# Changing an antibody's interface with a gene transfer agent family protein

The antibody covers a mostly helical surface on a gene transfer agent family protein from Hyphomicrobiales, where nonpolar side chains lie among a few charged ones.

Target: MTAIKSPVHRAFFGDKDYDFSLAPELIDELERLTGCGVGKLCKRFFAGDFGFREVLNIIRLGLIGGGETPKAAASLVAAYGERRPIMETYPLAVAILETLALGKATNTEEEG

Starting antibody variable domains: VH: EVQLQQSGAELVRPGASVKLSCTTSGFPGTHYTIHWVKQRPEQGLEWIGRLDVSDGDTKYDPKFQGKATITVDTSSNTAYLHLSSLTSEDTAVYYCDGVLALGTMSYWGPGTSVTVSS VL: DIVMTQSPSSLTVTTGEKVTMTCKSSQSLYVSFIDMNLLTWYQQKPGQSPKLLIYWASTRYSGVPDRFTGSGSGTDFTLSISGVQAEDLAVYYCQNLRNEPHTFGAGTKLELK

Predicted starting complex, target first:
């Protein structure tokens, strides 16, 4: 009843569909890793201004928030993210951040 | 290079249905949304709805609920707009628009003309 | 639903003039978390599909001439064209991307005298 639910993006990554979510503690870690407030990070990513490691960290932390263990998330990113063309991973990171910023892209339901 | 191709013009009778297609190329994977937009002759643009290619989720403007259905076949990168129970009010050009990054990237197809004639 | 109101419905101008058109939304399009206004401007030339002109209220899309300027925030937005050229004859639409449905304004038609 008072459980806090972070918005979830579900998408294919590597071998199957995964849930991606950035809960508050993961946002804290993302800000620490990037040195950038998450609002500014979102704006940068939507404008195509991103770092290689930033992309991978968003995906990895998203996987953790989606239910993967930290070890499993790191393994998935290593297997399916680190050596892939950046245009395969960057749009996924954008989608995770879009979901964080506005909920699912269609979040017109009750806010509050 | 991102490109959207749309199916050819349709001439249909009232009460029939039509299924329009929009094939995308150059989008990276499935991390984008396909939006459909209606434009009646000499009139403005109306947002019909969109489909999130990543998970198949859809949303429609309430006035198109029951009229329009948006689907996708990811194996062919083709989105579809199904319009049912056609009337003269459905005579329009229908555009598909591929969107990502909160609209910083928006790529429009050429439009498909649908004419509903008795 | 967010109602988008554009004015004027048409403008008739001479090449070289400055034109200004407005778009008002019934609700704020501002998203404080990312400090952005989710308002997009499109240009539609006769017989063509709409083309992205300005996103986030004020950022020109790649390749758009700097004579096009978007401004405003919240509920009040403006598109200006300094030094109108013949190729700018089009209908200009604003669209809300803040909430679904992503409603359009009715458009402003730019014509030459």
């Amino acid at each position: 009843m008072t459980a806090i639910k972070s918005p979830v993006h579900r998408a294919f990554f590597g071998d199957k569909d995964y849930d991606f979510s950035l809960a508050p503690e993961l946002i804290d870690e993302l800000e620490r890793l990037t040195g950038c407030g998450v609002g500014k990070l979102c704006k940068r990513f939507f404008a195509g201004d991103f770092g290689f490691r930033e992309v991978l960290n968003i995906i990895r932390l998203g996987l953790i928030g989606g239910g993967e263990t930290p070890k499993a998330a790191a393994s998935l990113v290593a297997a399916y993210g680190e050596r892939r063309p950046i245009m395969e991973t960057y749009p996924l990171a954008v989608a995770i951040l879009e979901t964080l910023a506005l909920g699912k892209a269609t979040n017109t339901e009750e806010e509050g | 290079e991102v490109q959207l191709q749309q199916s050819g013009a349709e001439l249909v009778r009232p009460g029939a249905s039509v299924k329009l297609s929009c094939t995308t190329s150059g989008f990276p994977g499935t991390h984008y949304t396909i939006h459909w937009v209606k434009q009646r002759p000499e009139q403005g643009l109306e947002w019909i709805g969109r489909l999130d290619v990543s998970d198949g989720d859809t949303k429609y403007d309430p006035k198109f609920q029951g009229k329009a259905t948006i689907t996708v076949d990811t194996s062919s990168n083709t989105a579809y707009l199904h319009l049912s129970s056609l009337t003269s009010e459905d005579t329009a050009v229908y555009y598909c628009d591929g969107v990502l990054a909160l609209g910083t990237m928006s790529y429009w197809g050429p439009g498909t003309s649908v004419t509903v004639s008795s | 639903d967010i109602v988008m109101t554009q004015s004027p419905s048409s403008l008739t101008v001479t090449t070289g003039e400055k034109v200004t058109m407005t778009c008002k939304s019934s609700q704020s399009l501002y998203v404080s978390f990312i400090d952005m206004n989710l308002l997009t401007w499109y240009q539609q030339k006769p017989g063509q599909s709409p083309k992205l002109l300005i996103y986030w209220a004020s950022t020109r899309y790649s390749g758009v001439p700097d004579r096009f300027t978007g401004s405003g925030s919240g509920t009040d937005f403006t598109l200006s064209i300094s030094g109108v050229q013949a190729e700018d004859l089009a209908v200009y639409y604003c669209q809300n991307l803040r909430n679904e449905p992503h409603t359009f304004g009715a458009g402003t038609k730019l014509e030459l005298k």

Every effect on binding described here comes from a calculation on modelled structures, not from an experiment. Residues are numbered sequentially along each chain, not by an antibody scheme.

At the start, the third heavy-chain loop, CDR-H3, meets target Phe46 and Glu98, while CDR-H1 lies over target Pro91. The light-chain loop CDR-L1 covers target residues that include Val38, Lys43 and Leu102.

1. Changing light phenylalanine 33 to serine and light arginine 98 to asparagine sends computed binding far down. Light Phe33 rests against target Val38, Leu100 and Ala101, whereas light Arg98 only grazes target Leu102. The candidate cannot be placed reliably on the target, so its contacts are unknown. Losing the ring from a nonpolar patch is the likelier cause, though neither change is tested alone. The starting design is retained.

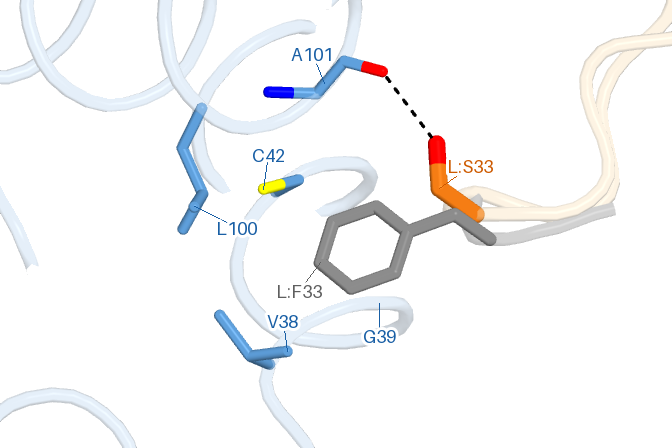
Light phenylalanine 33 (gray) to serine (orange), with target Val38, Leu100 and Ala101 in blue. Each close-up shows one of several predicted models, with close polar atoms joined by dashes; the discussion ignores those that don't recur across predictions.

2. Heavy proline 28 to aspartate, together with light aspartate 35 to serine, is disfavored by the calculation. Heavy Pro28 sits against target Met87 and Pro91, but the aspartate only brushes target Met87 and Glu88. Light residue 35 skims target Lys43 in either form. Trading nonpolar contact for a negative charge near a glutamate may explain the loss. Neither change is kept.

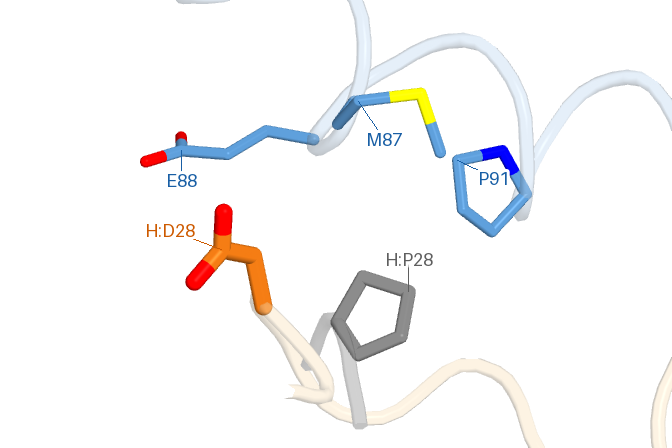
Heavy proline 28 to aspartate, with target Met87, Glu88 and Pro91.

3. With heavy leucine 100 changed to phenylalanine, computed binding goes up. The leucine hardly reaches target Glu98, whereas the phenylalanine settles against target Tyr90, Pro91 and Val94. Its broad ring probably covers this nonpolar patch more fully. This candidate becomes the best design so far.

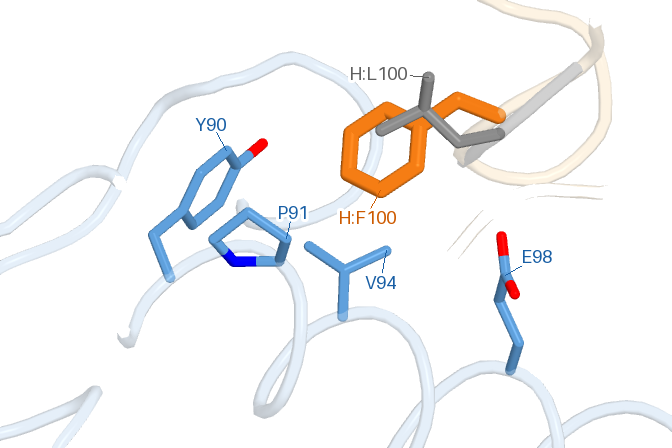
Heavy leucine 100 to phenylalanine, with target Tyr90, Pro91, Val94 and Glu98.

4. Heavy threonine 104 to arginine is strongly favored by the calculation. Both residues lie against target Phe46 and hydrogen-bond to its backbone, but arginine also contacts target Ala47 and hydrogen-bonds to target Tyr90. Its length seems to let it cover nonpolar surface while its tip reaches a polar partner. Elsewhere, heavy Ser54 gains a hydrogen bond to the backbone of target Arg10, and light Asp35 gains a salt bridge with target Lys43. Heavy Arg104 is carried forward with heavy Phe100.

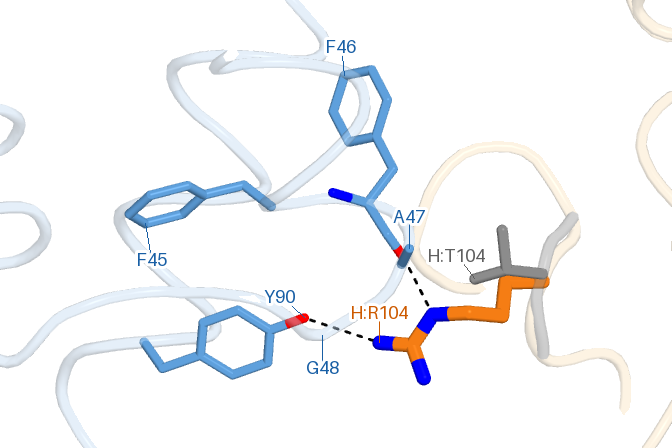
Heavy threonine 104 to arginine, with target Phe46, Ala47 and Tyr90.

5. The next candidate changes heavy histidine 31 to glycine and light methionine 36 to isoleucine, and computed binding goes down. The histidine lies on target Pro91 and Leu92, while glycine makes only glancing contact with target Pro91 and Ala95. Light Ile36 keeps the methionine's contact with target Lys43 but loses target Phe46. Either loss could matter. New contacts from heavy Pro28 to target Met87 and from light Phe33 to target Gly39 apparently do not compensate, and both changes are dropped.

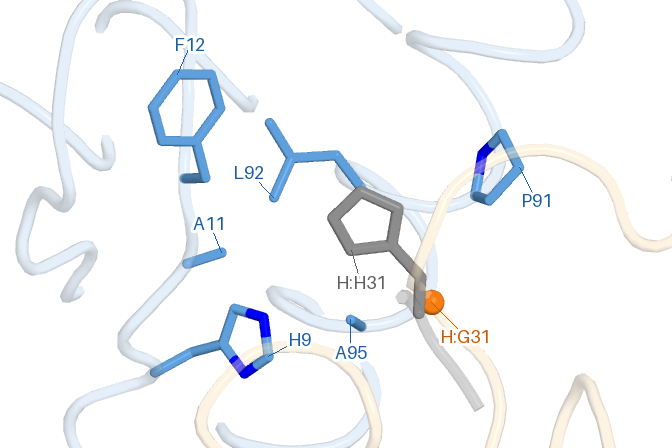
Heavy histidine 31 to glycine, with target Pro91, Leu92 and Ala95.

6. Heavy serine 54 to tyrosine, paired with light glutamate 100 to alanine, lowers computed binding. The serine touches target Ala11 and hydrogen-bonds to the backbone of target Arg10, whereas tyrosine leans on target His9. Heavy Asp57 also loses contact with target Lys104, although heavy His31 gains target Ala95. Light residue 100 has no lasting target contact in either form, so suspicion falls on the loss of the small, hydrogen-bonding serine. The pair is set aside.

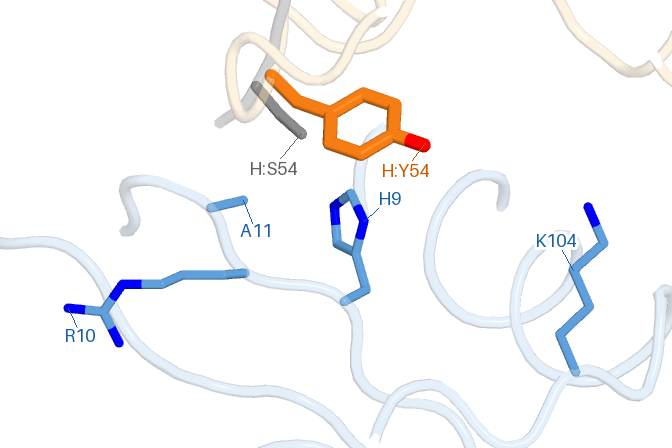
Heavy serine 54 to tyrosine, with target His9, Arg10, Ala11 and Lys104.

7. Changing heavy histidine 31 to valine is disfavored by the calculation. Both side chains contact target Pro91 and Leu92, so the contacts do not explain the difference. The flat, polar ring may fit here better than a branched hydrocarbon. Histidine stays.

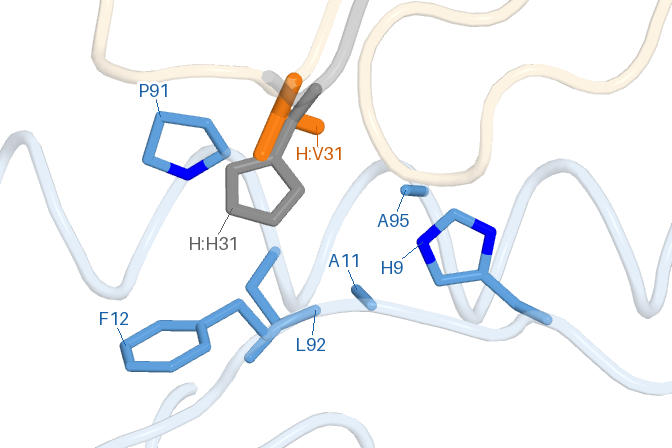
Heavy histidine 31 to valine, with target His9, Pro91 and Leu92.

8. When heavy leucine 102 is changed to tyrosine, computed binding falls. Tyrosine preserves the contacts with target Phe46, Glu98 and Leu102, and its backbone still hydrogen-bonds to that glutamate. It even adds a hydrogen bond to the glutamate's backbone. However, light Ile34 loses target Ala101, and light Leu38 loses target Leu102. The larger ring may crowd the neighboring light-chain loop, costing more than the added bond returns. The change is not kept.

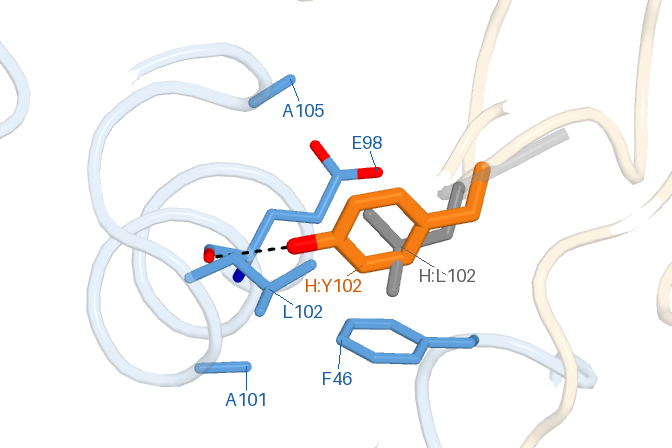
Heavy leucine 102 to tyrosine, with target Phe46, Glu98, Ala101 and Leu102.

9. Heavy arginine 104 to serine brings computed binding down. Serine retains the hydrogen bond to the backbone of target Phe46, but gives up the packing against target Phe46 and Ala47 and the bond to target Tyr90. Heavy Ser54 also loses its bond to target Arg10, and light Met36 parts from target Phe46. Since threonine, serine and arginine all make the backbone bond, arginine's advantage probably lies in its reach. It remains in place.

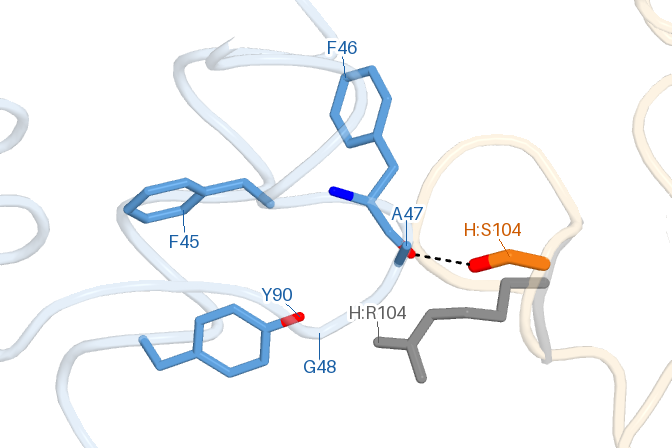
Heavy arginine 104 to serine, with target Phe46, Ala47 and Tyr90.

10. Light aspartate 35 to glutamate leaves computed binding about the same. Aspartate forms a salt bridge with target Lys43, while glutamate hydrogen-bonds to that lysine through its own backbone. Heavy Ala101 also loses contact with target Phe46. The longer acid seems to rearrange contacts without net benefit, and aspartate is retained.

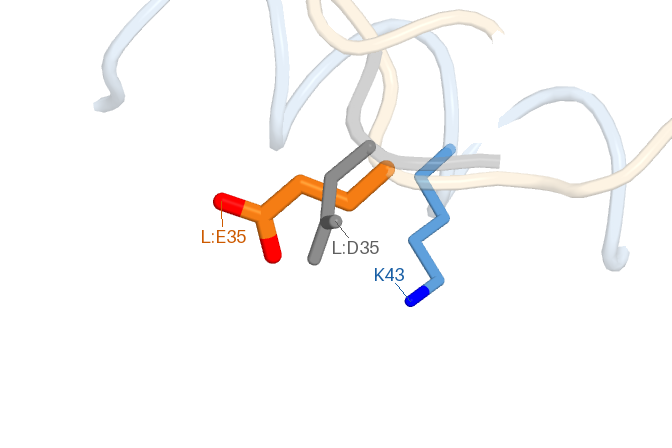
Light aspartate 35 to glutamate, with target Lys43.

11. A candidate combining heavy phenylalanine 100 to leucine with light asparagine 99 to aspartate is disfavored by the calculation. Leucine here reaches target Pro91 and Val94, but lacks the ring's contact with target Tyr90. Light residue 99 makes no persistent contact either way. An effect of the added charge cannot be excluded, but the result agrees with candidate 3 in suggesting that the aromatic ring matters. Neither change is carried forward.

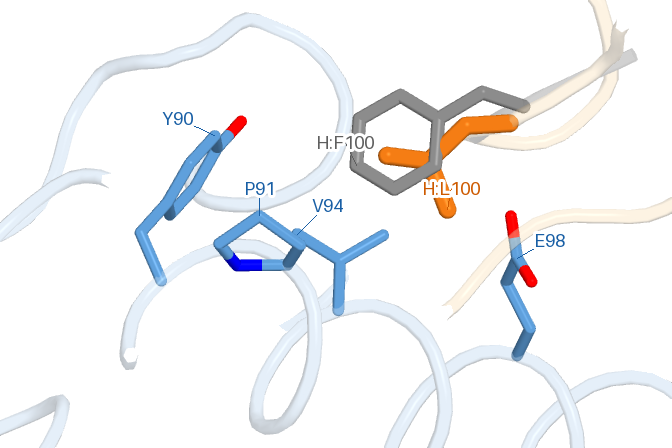
Heavy phenylalanine 100 to leucine, with target Tyr90, Pro91 and Val94.

12. After light tyrosine 61 is changed to histidine, computed binding is essentially unchanged. Neither side chain engages the target consistently, which probably accounts for the neutral result. The best design so far keeps its tyrosine.

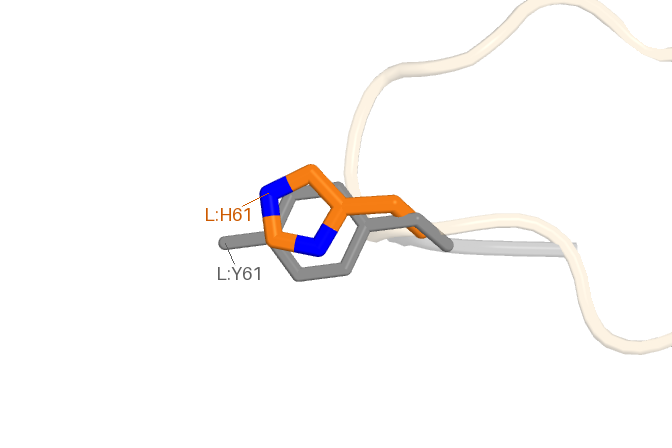
Light tyrosine 61 to histidine, with no target residue near enough to be drawn.

13. Heavy aspartate 52 to tryptophan, together with heavy leucine 102 to alanine, is favored by the calculation. At position 52, in CDR-H2, a salt bridge with target Lys104 gives way to a large ring lying against target His9, Ala95 and Glu98. Heavy Ala102 keeps the contact with target Phe46 and the hydrogen bond from its own backbone to target Glu98, but no longer packs against target Glu98 or Leu102. Heavy His31 gains a hydrogen bond to target His9, while heavy Ala101 loses its backbone bond to target Glu98. Alanine may make room for tryptophan near that glutamate, but their contributions cannot be separated. Both changes are adopted.

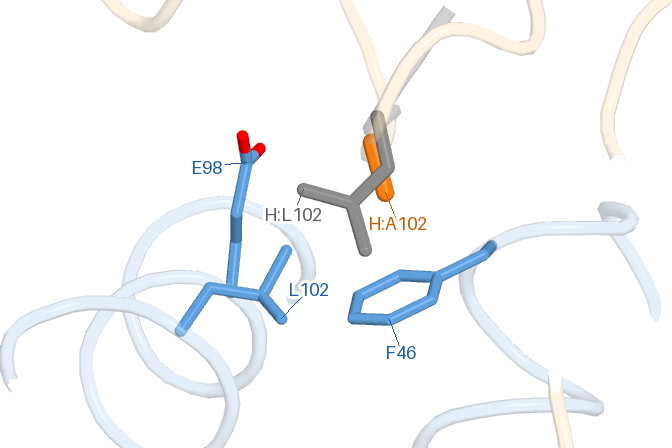
Heavy leucine 102 to alanine, with target Phe46, Glu98 and Leu102.

14. With light asparagine 99 changed to glutamate, computed binding holds roughly level. This CDR-L3 position has no stable contact with the target before or after. Heavy Arg104 gains a hydrogen bond to the backbone of target Ala47, without evident benefit, and the change is not adopted.

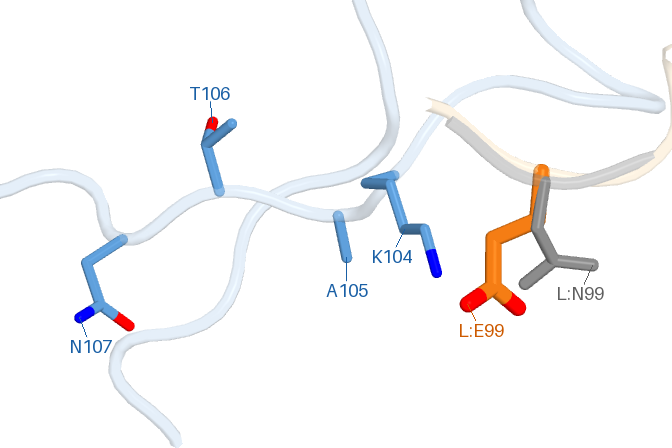
Light asparagine 99 to glutamate, with target Lys104, Ala105, Thr106 and Asn107.

Candidate 13 is the best design overall, with a confidently modelled interface and computed binding far above that of the start. It carries heavy Trp52, Phe100, Ala102 and Arg104, and its light chain is unchanged.

Final design: VH: EVQLQQSGAELVRPGASVKLSCTTSGFPGTHYTIHWVKQRPEQGLEWIGRLWVSDGDTKYDPKFQGKATITVDTSSNTAYLHLSSLTSEDTAVYYCDGVFAAGRMSYWGPGTSVTVSS VL: DIVMTQSPSSLTVTTGEKVTMTCKSSQSLYVSFIDMNLLTWYQQKPGQSPKLLIYWASTRYSGVPDRFTGSGSGTDFTLSISGVQAEDLAVYYCQNLRNEPHTFGAGTKLELK

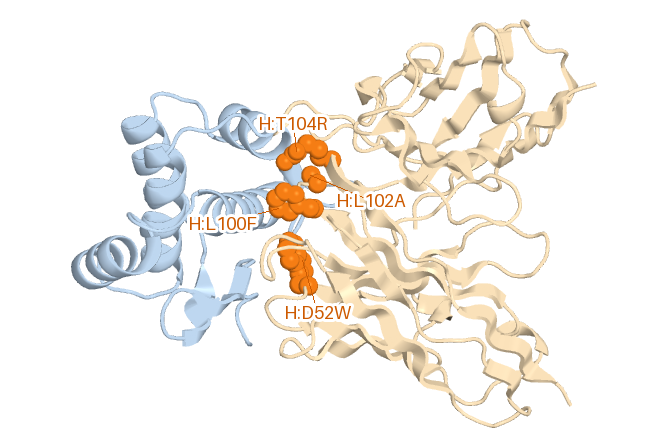
The whole final complex, with the target in pale blue, the antibody in pale orange and the side chains that differ from the start as orange spheres.

Against this target, the predictions favor broad nonpolar coverage supported by well-placed hydrogen bonds. The clearest preferences are an aromatic ring at heavy 100, over target Tyr90, Pro91 and Val94, and a long arginine at heavy 104, spanning target Phe46, Ala47 and Tyr90. Near target Glu98, bulky heavy Trp52 and small heavy Ala102 are favored as a pair, and at heavy 31 histidine is preferred to valine.

Paired changes suggest, less firmly, keeping the ring of light Phe33 on target Val38, Leu100 and Ala101, the nonpolar contacts of heavy Pro28 and light Met36, and the small, polar heavy Ser54 beside target Arg10. The predictions argue against a short side chain at heavy 104 or a tyrosine at heavy 102, and they show little to gain from the changes tried at light 61 and 99, which lack steady contact with the target.